# Shaping a minibinder against a Kutzneria DUF3800 protein

A leucine one place from the end of the target chain sits in a loop that trails from a β-strand. Loop, strand and a neighboring helix form the site studied here, on a DUF3800 domain-containing protein from Kutzneria. All structures and binding outcomes below are computer predictions, not measurements.

Target sequence: MIGPVSVHVFVDESRRGATYFLAASHMQPDKLGRTRTALRSLCLGGQRRIHFKDEGCARRREIIARLECLGLRVAMYTSQEPGELARENCLRGLVADLVEANARRLVLESRASGDRLDLRVLRTAMGHHARRTGLVYEHLRPHEEPLLWVPDAVAWCFGGGGDWRRRVAKLVVRCVDTDLL

Starting binder, 65 residues: VKISEEEKRRLRRVFRRVMRLYFAPQGLTFTPEQKDEGIDFQIEYYEKHGIYSYRALREFLLERR

Binder helix 1 lies against the target helix bearing Ala96, Val99 and Glu100. The binder loop leading into helix 3 pairs its backbone with target Cys175 and Asp177, and helix 3 meets the target's tail. Each trial alters the binder and is compared with the template, the best design so far.

## Helix 1 and the contacts along the tail

Trial 1. Carrying Arg10→Tyr/Val14→Ala/Arg55→Trp, the binder is predicted to bind far more weakly than the template. In the template, Arg10 and Val14 lie against target Glu100, and Arg55 forms a salt bridge with target Asp179. The variant has no reliable pose, so lost charge and a smaller residue 14 are only possible causes.

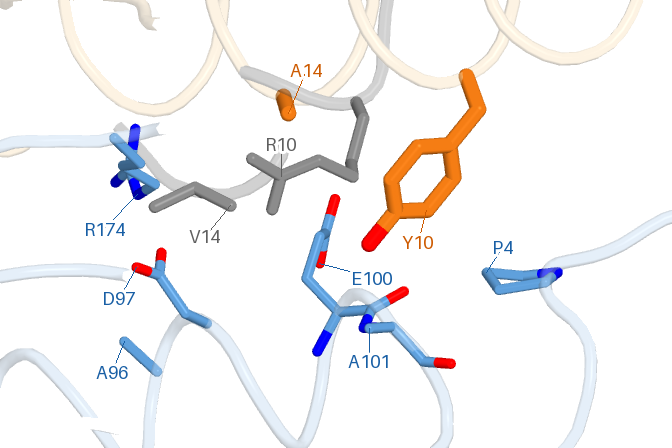
Arg10→Tyr and Val14→Ala near target Ala96, Glu100 and Arg174, with old side chains gray, new ones orange and target residues blue. Dashes in these pictures mark polar contacts in a single prediction; a bond that most other predictions lack is treated as absent in the text.

Trial 2 evaluates Val14→Leu/Ser53→Pro/Arg58→Lys, and the result is a much looser predicted binder, with no dependable pose. Ser53 hydrogen-bonds to target Asp177, and Arg58 to the backbone of target Leu180. Proline lacks the hydroxyl and constrains the loop, while lysine has less reach than arginine.

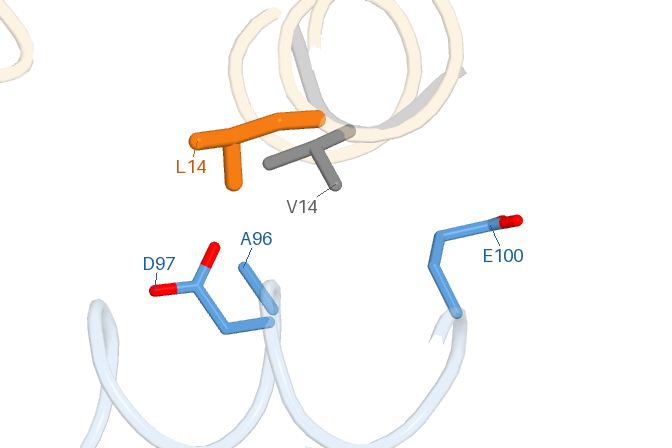
Val14→Leu overlaid on the template pose, beside target Ala96, Asp97 and Glu100.

Trial 3. Val18→Ala/Tyr22→Arg/Ile51→Trp is expected to weaken the complex greatly. Val18 is peripheral, but Tyr22 rests on target Arg92 and Leu181, and Ile51 on target Cys175. Arginine might repel Arg92 and tryptophan might crowd the strand, though no trustworthy pose confirms either.

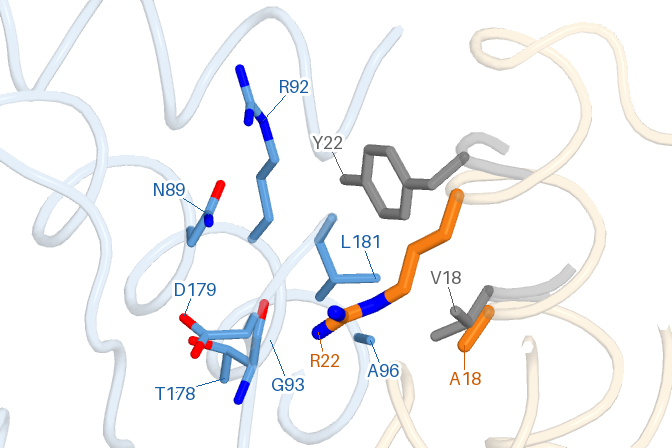
Tyr22→Arg and Val18→Ala on the template pose, near target Arg92, Ala96 and Leu181.

Trial 4. As a result of Arg10→Glu/Arg17→Met/Tyr54→Glu, predicted affinity falls steeply, and the binder's placement becomes uncertain. Arg17 contacts target Val99, and Tyr54 covers target Val176 and Leu181. Glutamate plausibly suits that nonpolar patch poorly, and at position 10 it would face the like charge of target Glu100.

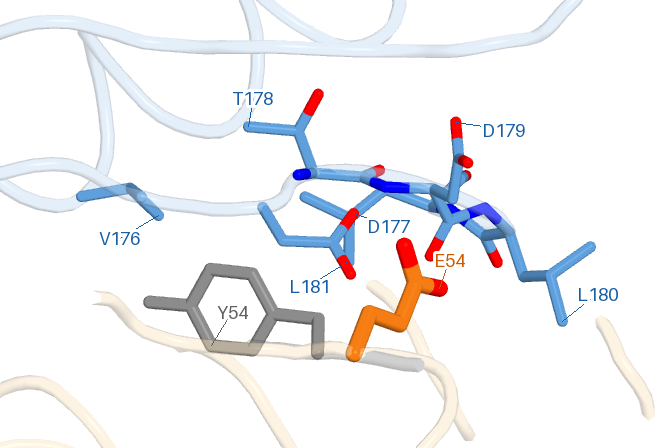
Tyr54→Glu on the template pose, along target Val176 to Leu181.

Trial 5. With Arg17→Tyr/Arg55→Tyr/Arg58→Ala, affinity will probably drop sharply. Helix 3 gives up the side chains that bond to target Asp179 and Leu180, while a ring replaces the arginine on target Val99. Without a credible pose, these effects cannot be separated.

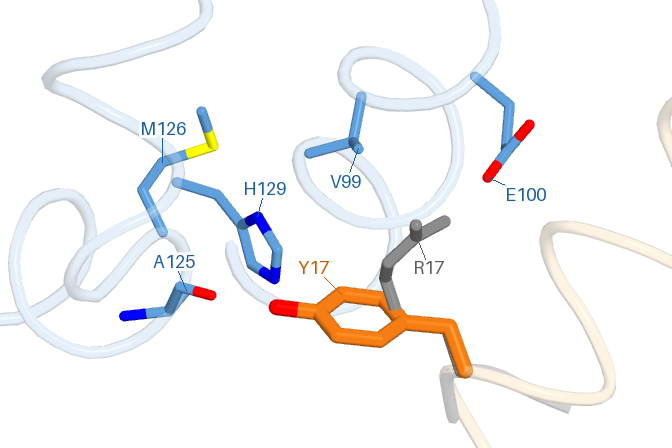
Arg17→Tyr on the template pose, near target Val99, Glu100 and His129.

Trial 6. The Val18→Ala/Leu21→Glu/Arg58→Glu variant is thought to be far less able to bind, and no convincing complex emerges. Val18 and Leu21 only graze the target. Arg58 is more closely engaged, and reversing its charge near target Asp179 and the chain's end may be costly.

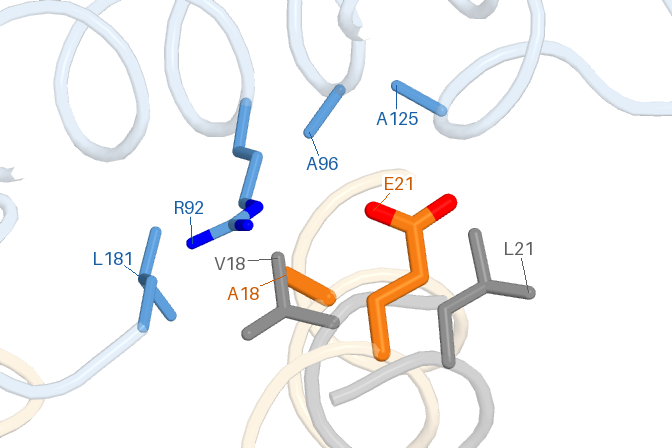
Val18→Ala and Leu21→Glu on the template pose, near target Ala96, Ala125 and Leu181.

## The strand and the neighboring helix face

Trial 7. Carrying Val14→Lys/Leu21→Met/Ser53→Asp, the binder forms a much weaker predicted interaction, with no settled pose. Lysine puts a long, charged chain where valine meets target Ala96. Aspartate replaces a hydrogen-bond partner of target Asp177 with a like charge, which could unsettle the strand pairing.

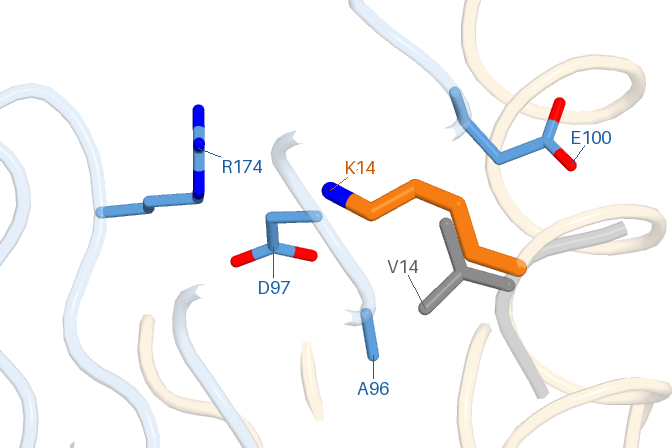
Val14→Lys on the template pose, beside target Ala96, Asp97 and Glu100.

Trial 8 tests Arg10→Gln/Val14→Leu/Tyr46→Gln, giving a far looser predicted binder that cannot be placed reliably. Tyr46 only brushes target Val173 and Arg174. Glutamine at position 10 removes a repulsion from Arg174 but also an attraction to target Glu100. Leucine at 14 recurs from trial 2, suggesting a poor fit without isolating it.

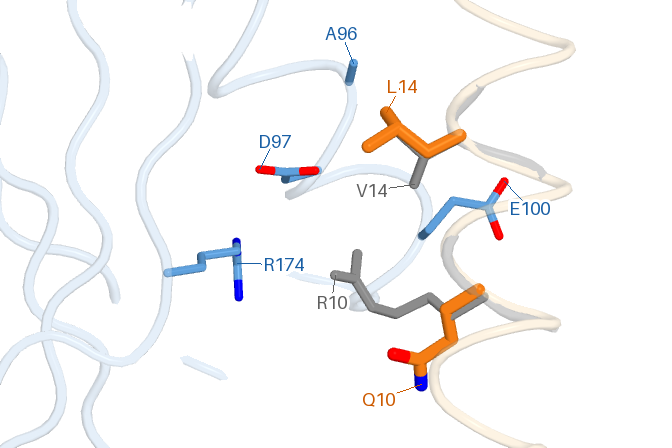
Val14→Leu and Arg10→Gln on the template pose, near target Ala96, Glu100 and Arg174.

Trial 9. Leu11→Thr/His49→Asn/Tyr52→Ile is expected to strengthen the complex. Ile52 gives up tyrosine's hydrogen bond to target Asp97 and its contact with Arg174, but keeps the backbone pairing and the packing on Val176. Thr11 now brushes target Arg174, which gains a salt bridge from binder Glu7; residue 49 stays clear of the target. A smaller, β-branched residue 52 may suit the strand and free Arg174 for helix 1. All three substitutions enter the template.

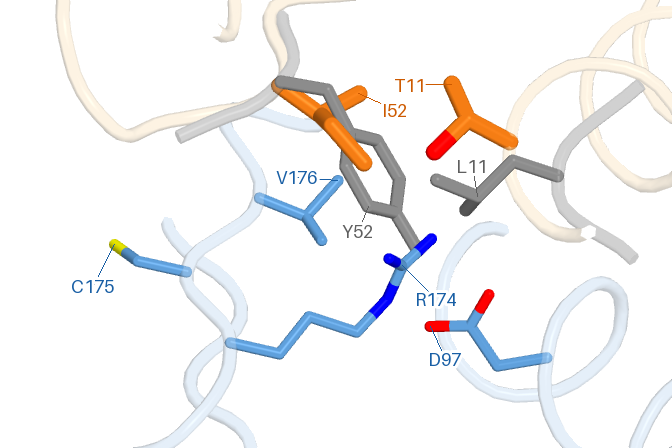
Tyr52→Ile and Leu11→Thr beside target Asp97, Arg174 and Val176.

Trial 10. As a result of Arg17→Tyr/Tyr22→Asn/Ile51→Val, predicted affinity increases. Tyr17 trades a salt bridge with target Glu100 for packing across Ala96, Val99 and Glu100, and binder Arg10 takes up the pairing. Asn22 retains only light contacts where tyrosine engaged target Arg92 and Leu181. Val51 touches target Val176 as well as Cys175. Binder Glu6 gains a salt bridge to target Arg73, and Thr11 a hydrogen bond to target Arg174.

This set is also carried forward. Tyr17 appeared in trial 5 with the opposite outcome, so its companions or the template evidently matter.

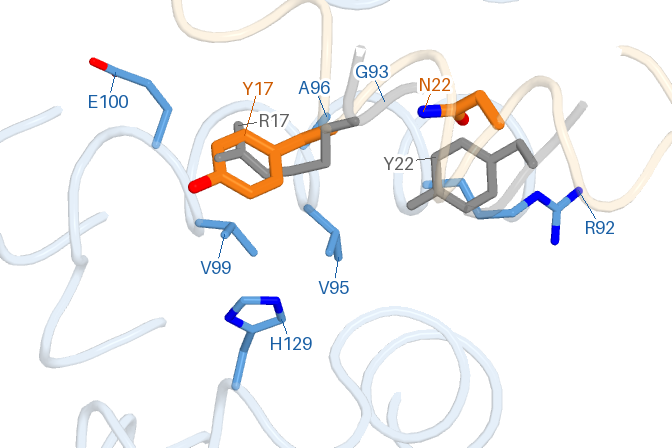
Arg17→Tyr and Tyr22→Asn near target Arg92, Ala96, Val99 and Glu100.

Trial 11. With Tyr17→Arg/Phe23→Leu/Ser53→Arg, affinity will probably decrease. Arg53 makes a salt bridge with target Asp177, and Arg17 reaches the backbone of target Ala125 while leaving Glu100. However, Leu23 scarcely meets target Leu180, which phenylalanine covered, and the salt bridges from binder Glu6 and Arg10 disappear. The new polar bonds apparently do not repay these losses.

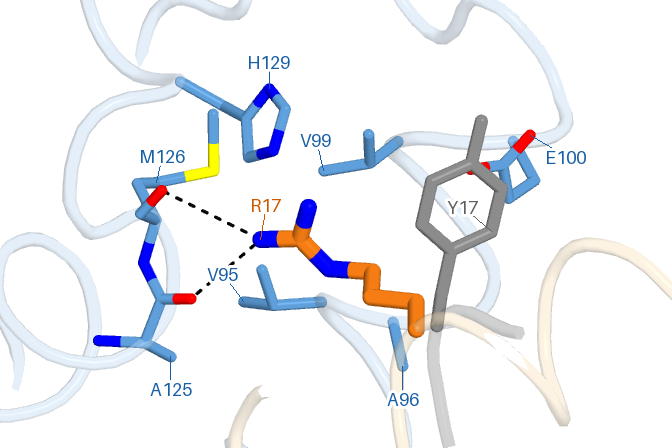
Tyr17→Arg near target Ala96, Val99, Glu100 and Ala125.

Trial 12. The Gln26→Glu/Ile52→Val/Tyr54→His variant is thought to bind far less well, and lacks a dependable pose. In the template, Gln26 lies on target Leu180, Ile52 on Val176, and Tyr54 spans target Gly93, Val176, Thr178 and Leu180. Each replacement is smaller or more polar, which may leave this surface poorly covered.

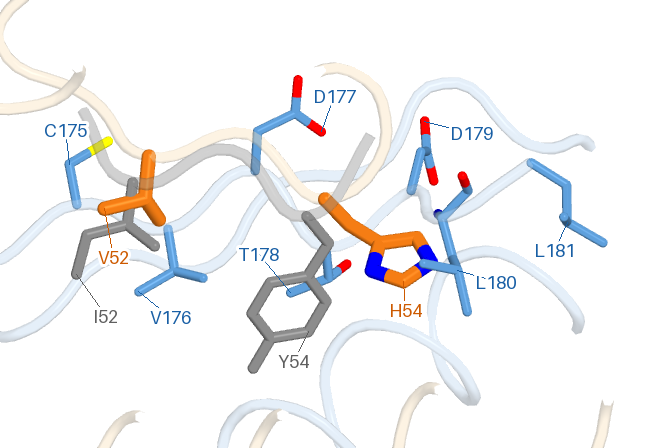
Tyr54→His and Ile52→Val on the template pose, along target Cys175 to Leu181.

## The length of helix 1 and the rim of the tail

Trial 13. Carrying Val14→Pro/Leu21→Lys/Asn22→His, the binder is predicted to bind more weakly than the template. His22 settles on target Arg92 and Leu181, but Lys21 keeps only a glancing contact with target Ala125, and Pro14 retains Ala96 while losing Glu100. Proline may distort helix 1, consistent with the loss of the Arg10 salt bridge and the Thr11 hydrogen bond.

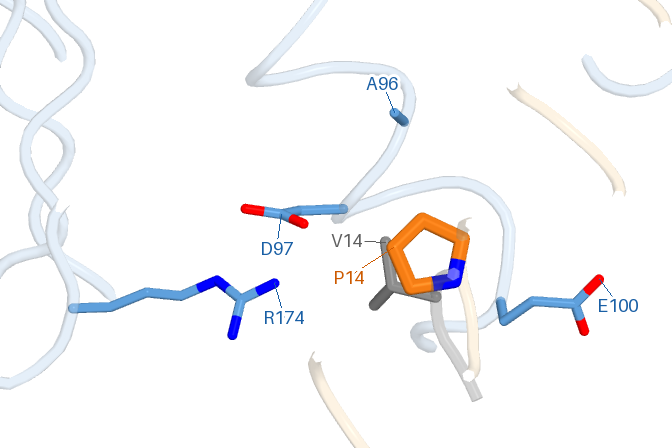
Val14→Pro beside target Ala96, Asp97 and Glu100.

Trial 14 examines Glu6→Lys/Arg20→Tyr/Asn22→Trp and yields a looser predicted binder. Trp22 reaches target Arg92, Val95, Ala125 and Leu181. Yet Lys6 loses the salt bridge to target Arg73, Tyr20 loses the hydrogen bond to target His129, and binder Phe23, Gln26 and Leu28 all leave target Leu180. The large ring may gain its contacts by displacing the tail.

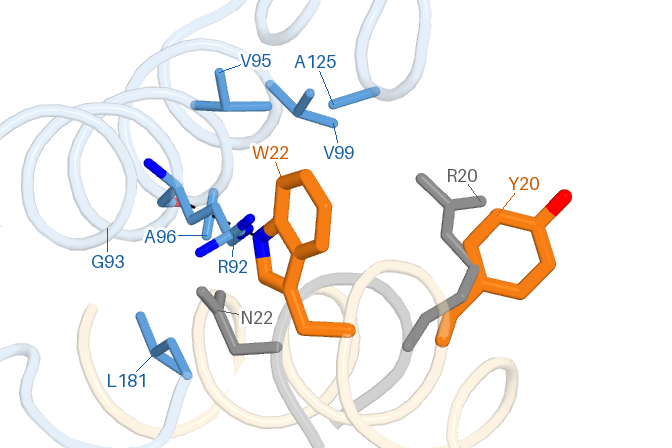
Asn22→Trp and Arg20→Tyr near target Arg92, Val95, Ala125 and Leu181.

Trial 15. Arg10→His/Arg13→Lys/Arg55→Lys is expected to leave the complex about as strong as before. Positions 10 and 13 lose their salt bridges to target Glu100, but binder Arg16 supplies one, and His10 bonds to the backbone of target Asp97. Lys55 preserves the backbone hydrogen bond with target Asp179 and lies on Leu180 and Leu181. These exchanges seem to balance, and the template is kept.

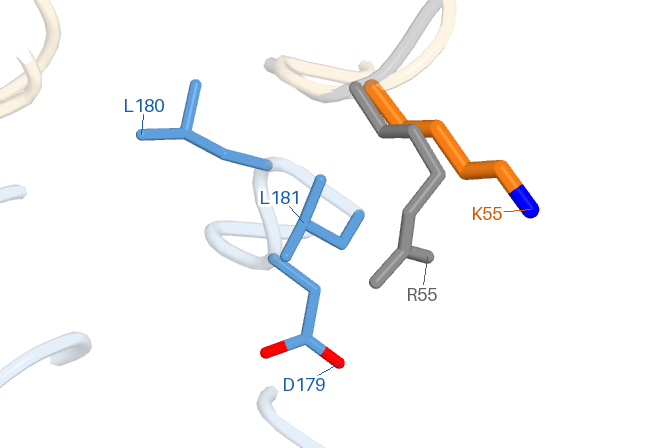
Arg55→Lys beside target Asp179, Leu180 and Leu181.

Trial 16. As a result of Arg20→Phe/Leu28→Arg/Arg58→Tyr, predicted affinity collapses, leaving no reliable pose. Phenylalanine cannot reproduce the hydrogen bond to target His129. Leu28 and Arg58 both flank target Leu180, so a new charge and a rigid ring could disrupt its seat.

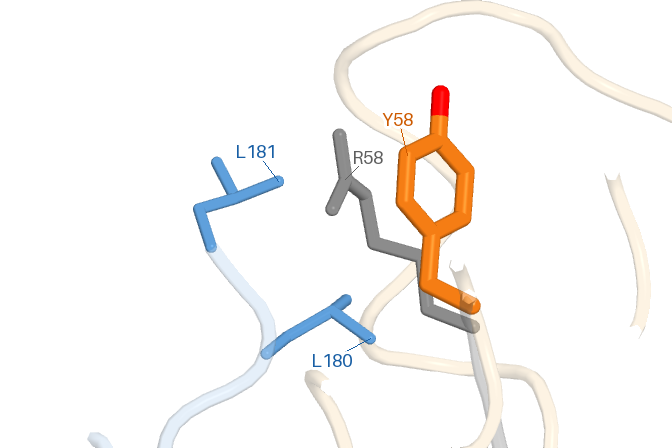
Arg58→Tyr on the template pose, beside target Leu180 and Leu181.

Trial 17. With Arg13→Asn/Val14→Arg/Tyr17→Ser, affinity will probably decline. Arg14 gains a salt bridge with target Asp97 but approaches the like charge of Arg174. Asn13 loses its salt bridge to target Glu100, as does binder Arg10, and Ser17 reaches only target Ala96. Thinner coverage of Val99 and Glu100 is a plausible cause.

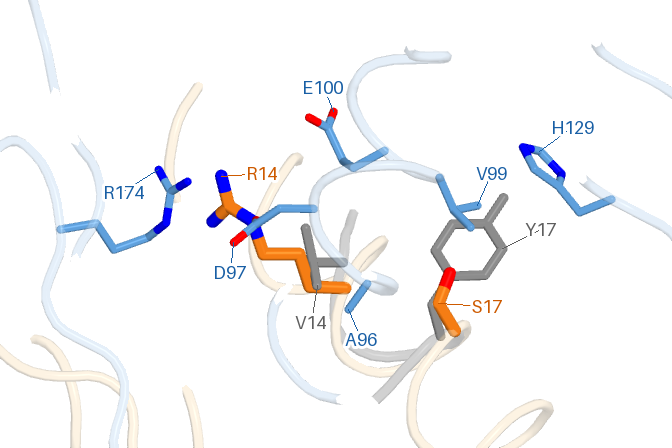
Val14→Arg and Tyr17→Ser near target Ala96, Asp97, Val99 and Glu100.

## The whole interface

The best design overall comes from trial 10. It carries Leu11→Thr/Arg17→Tyr/Tyr22→Asn/His49→Asn/Ile51→Val/Tyr52→Ile, has a confidently modelled interface and is predicted to bind better than the starting design.

Final binder: VKISEEEKRRTRRVFRYVMRLNFAPQGLTFTPEQKDEGIDFQIEYYEKNGVISYRALREFLLERR

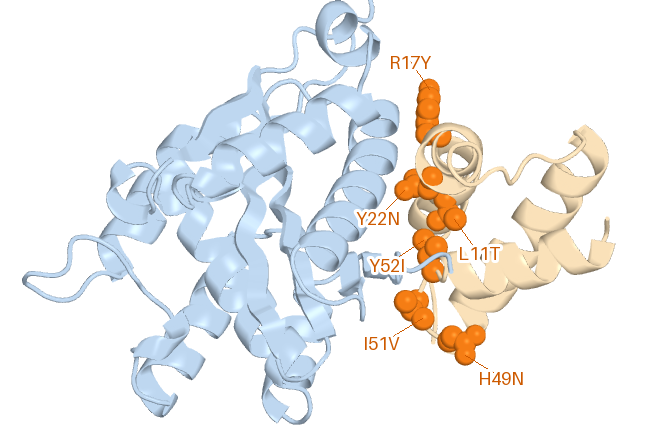
The final complex, with the target pale blue, the binder pale orange and side chains that differ from the start as orange spheres.

No substitution was tested alone, so the lessons are inferences. The predictions favor a binder that pairs its backbone with target Cys175, Asp177 and Asp179, with β-branched residues at binder positions 51 and 52 and tyrosine at 54. They favor enclosing target Leu180 with binder Phe23, Gln26, Leu28 and Arg58. Every variant that replaced Tyr54 or Arg58 fared far worse, whereas lysine was tolerated at 55.

On helix 1, they favor compact Val14 and aromatic Tyr17 over target Ala96, Val99 and Glu100. Around this patch, basic binder residues should face target Glu100, acidic ones at 6 and 7 should face target Arg73 and Arg174, and hydrogen-bonding ones at 11 and 20 should meet target Arg174 and His129. The predictions discourage replacing Val14, putting proline at 14 or 53, placing acids or new rings beside the target's acidic tail, and gaining peripheral contacts at the expense of its Leu180.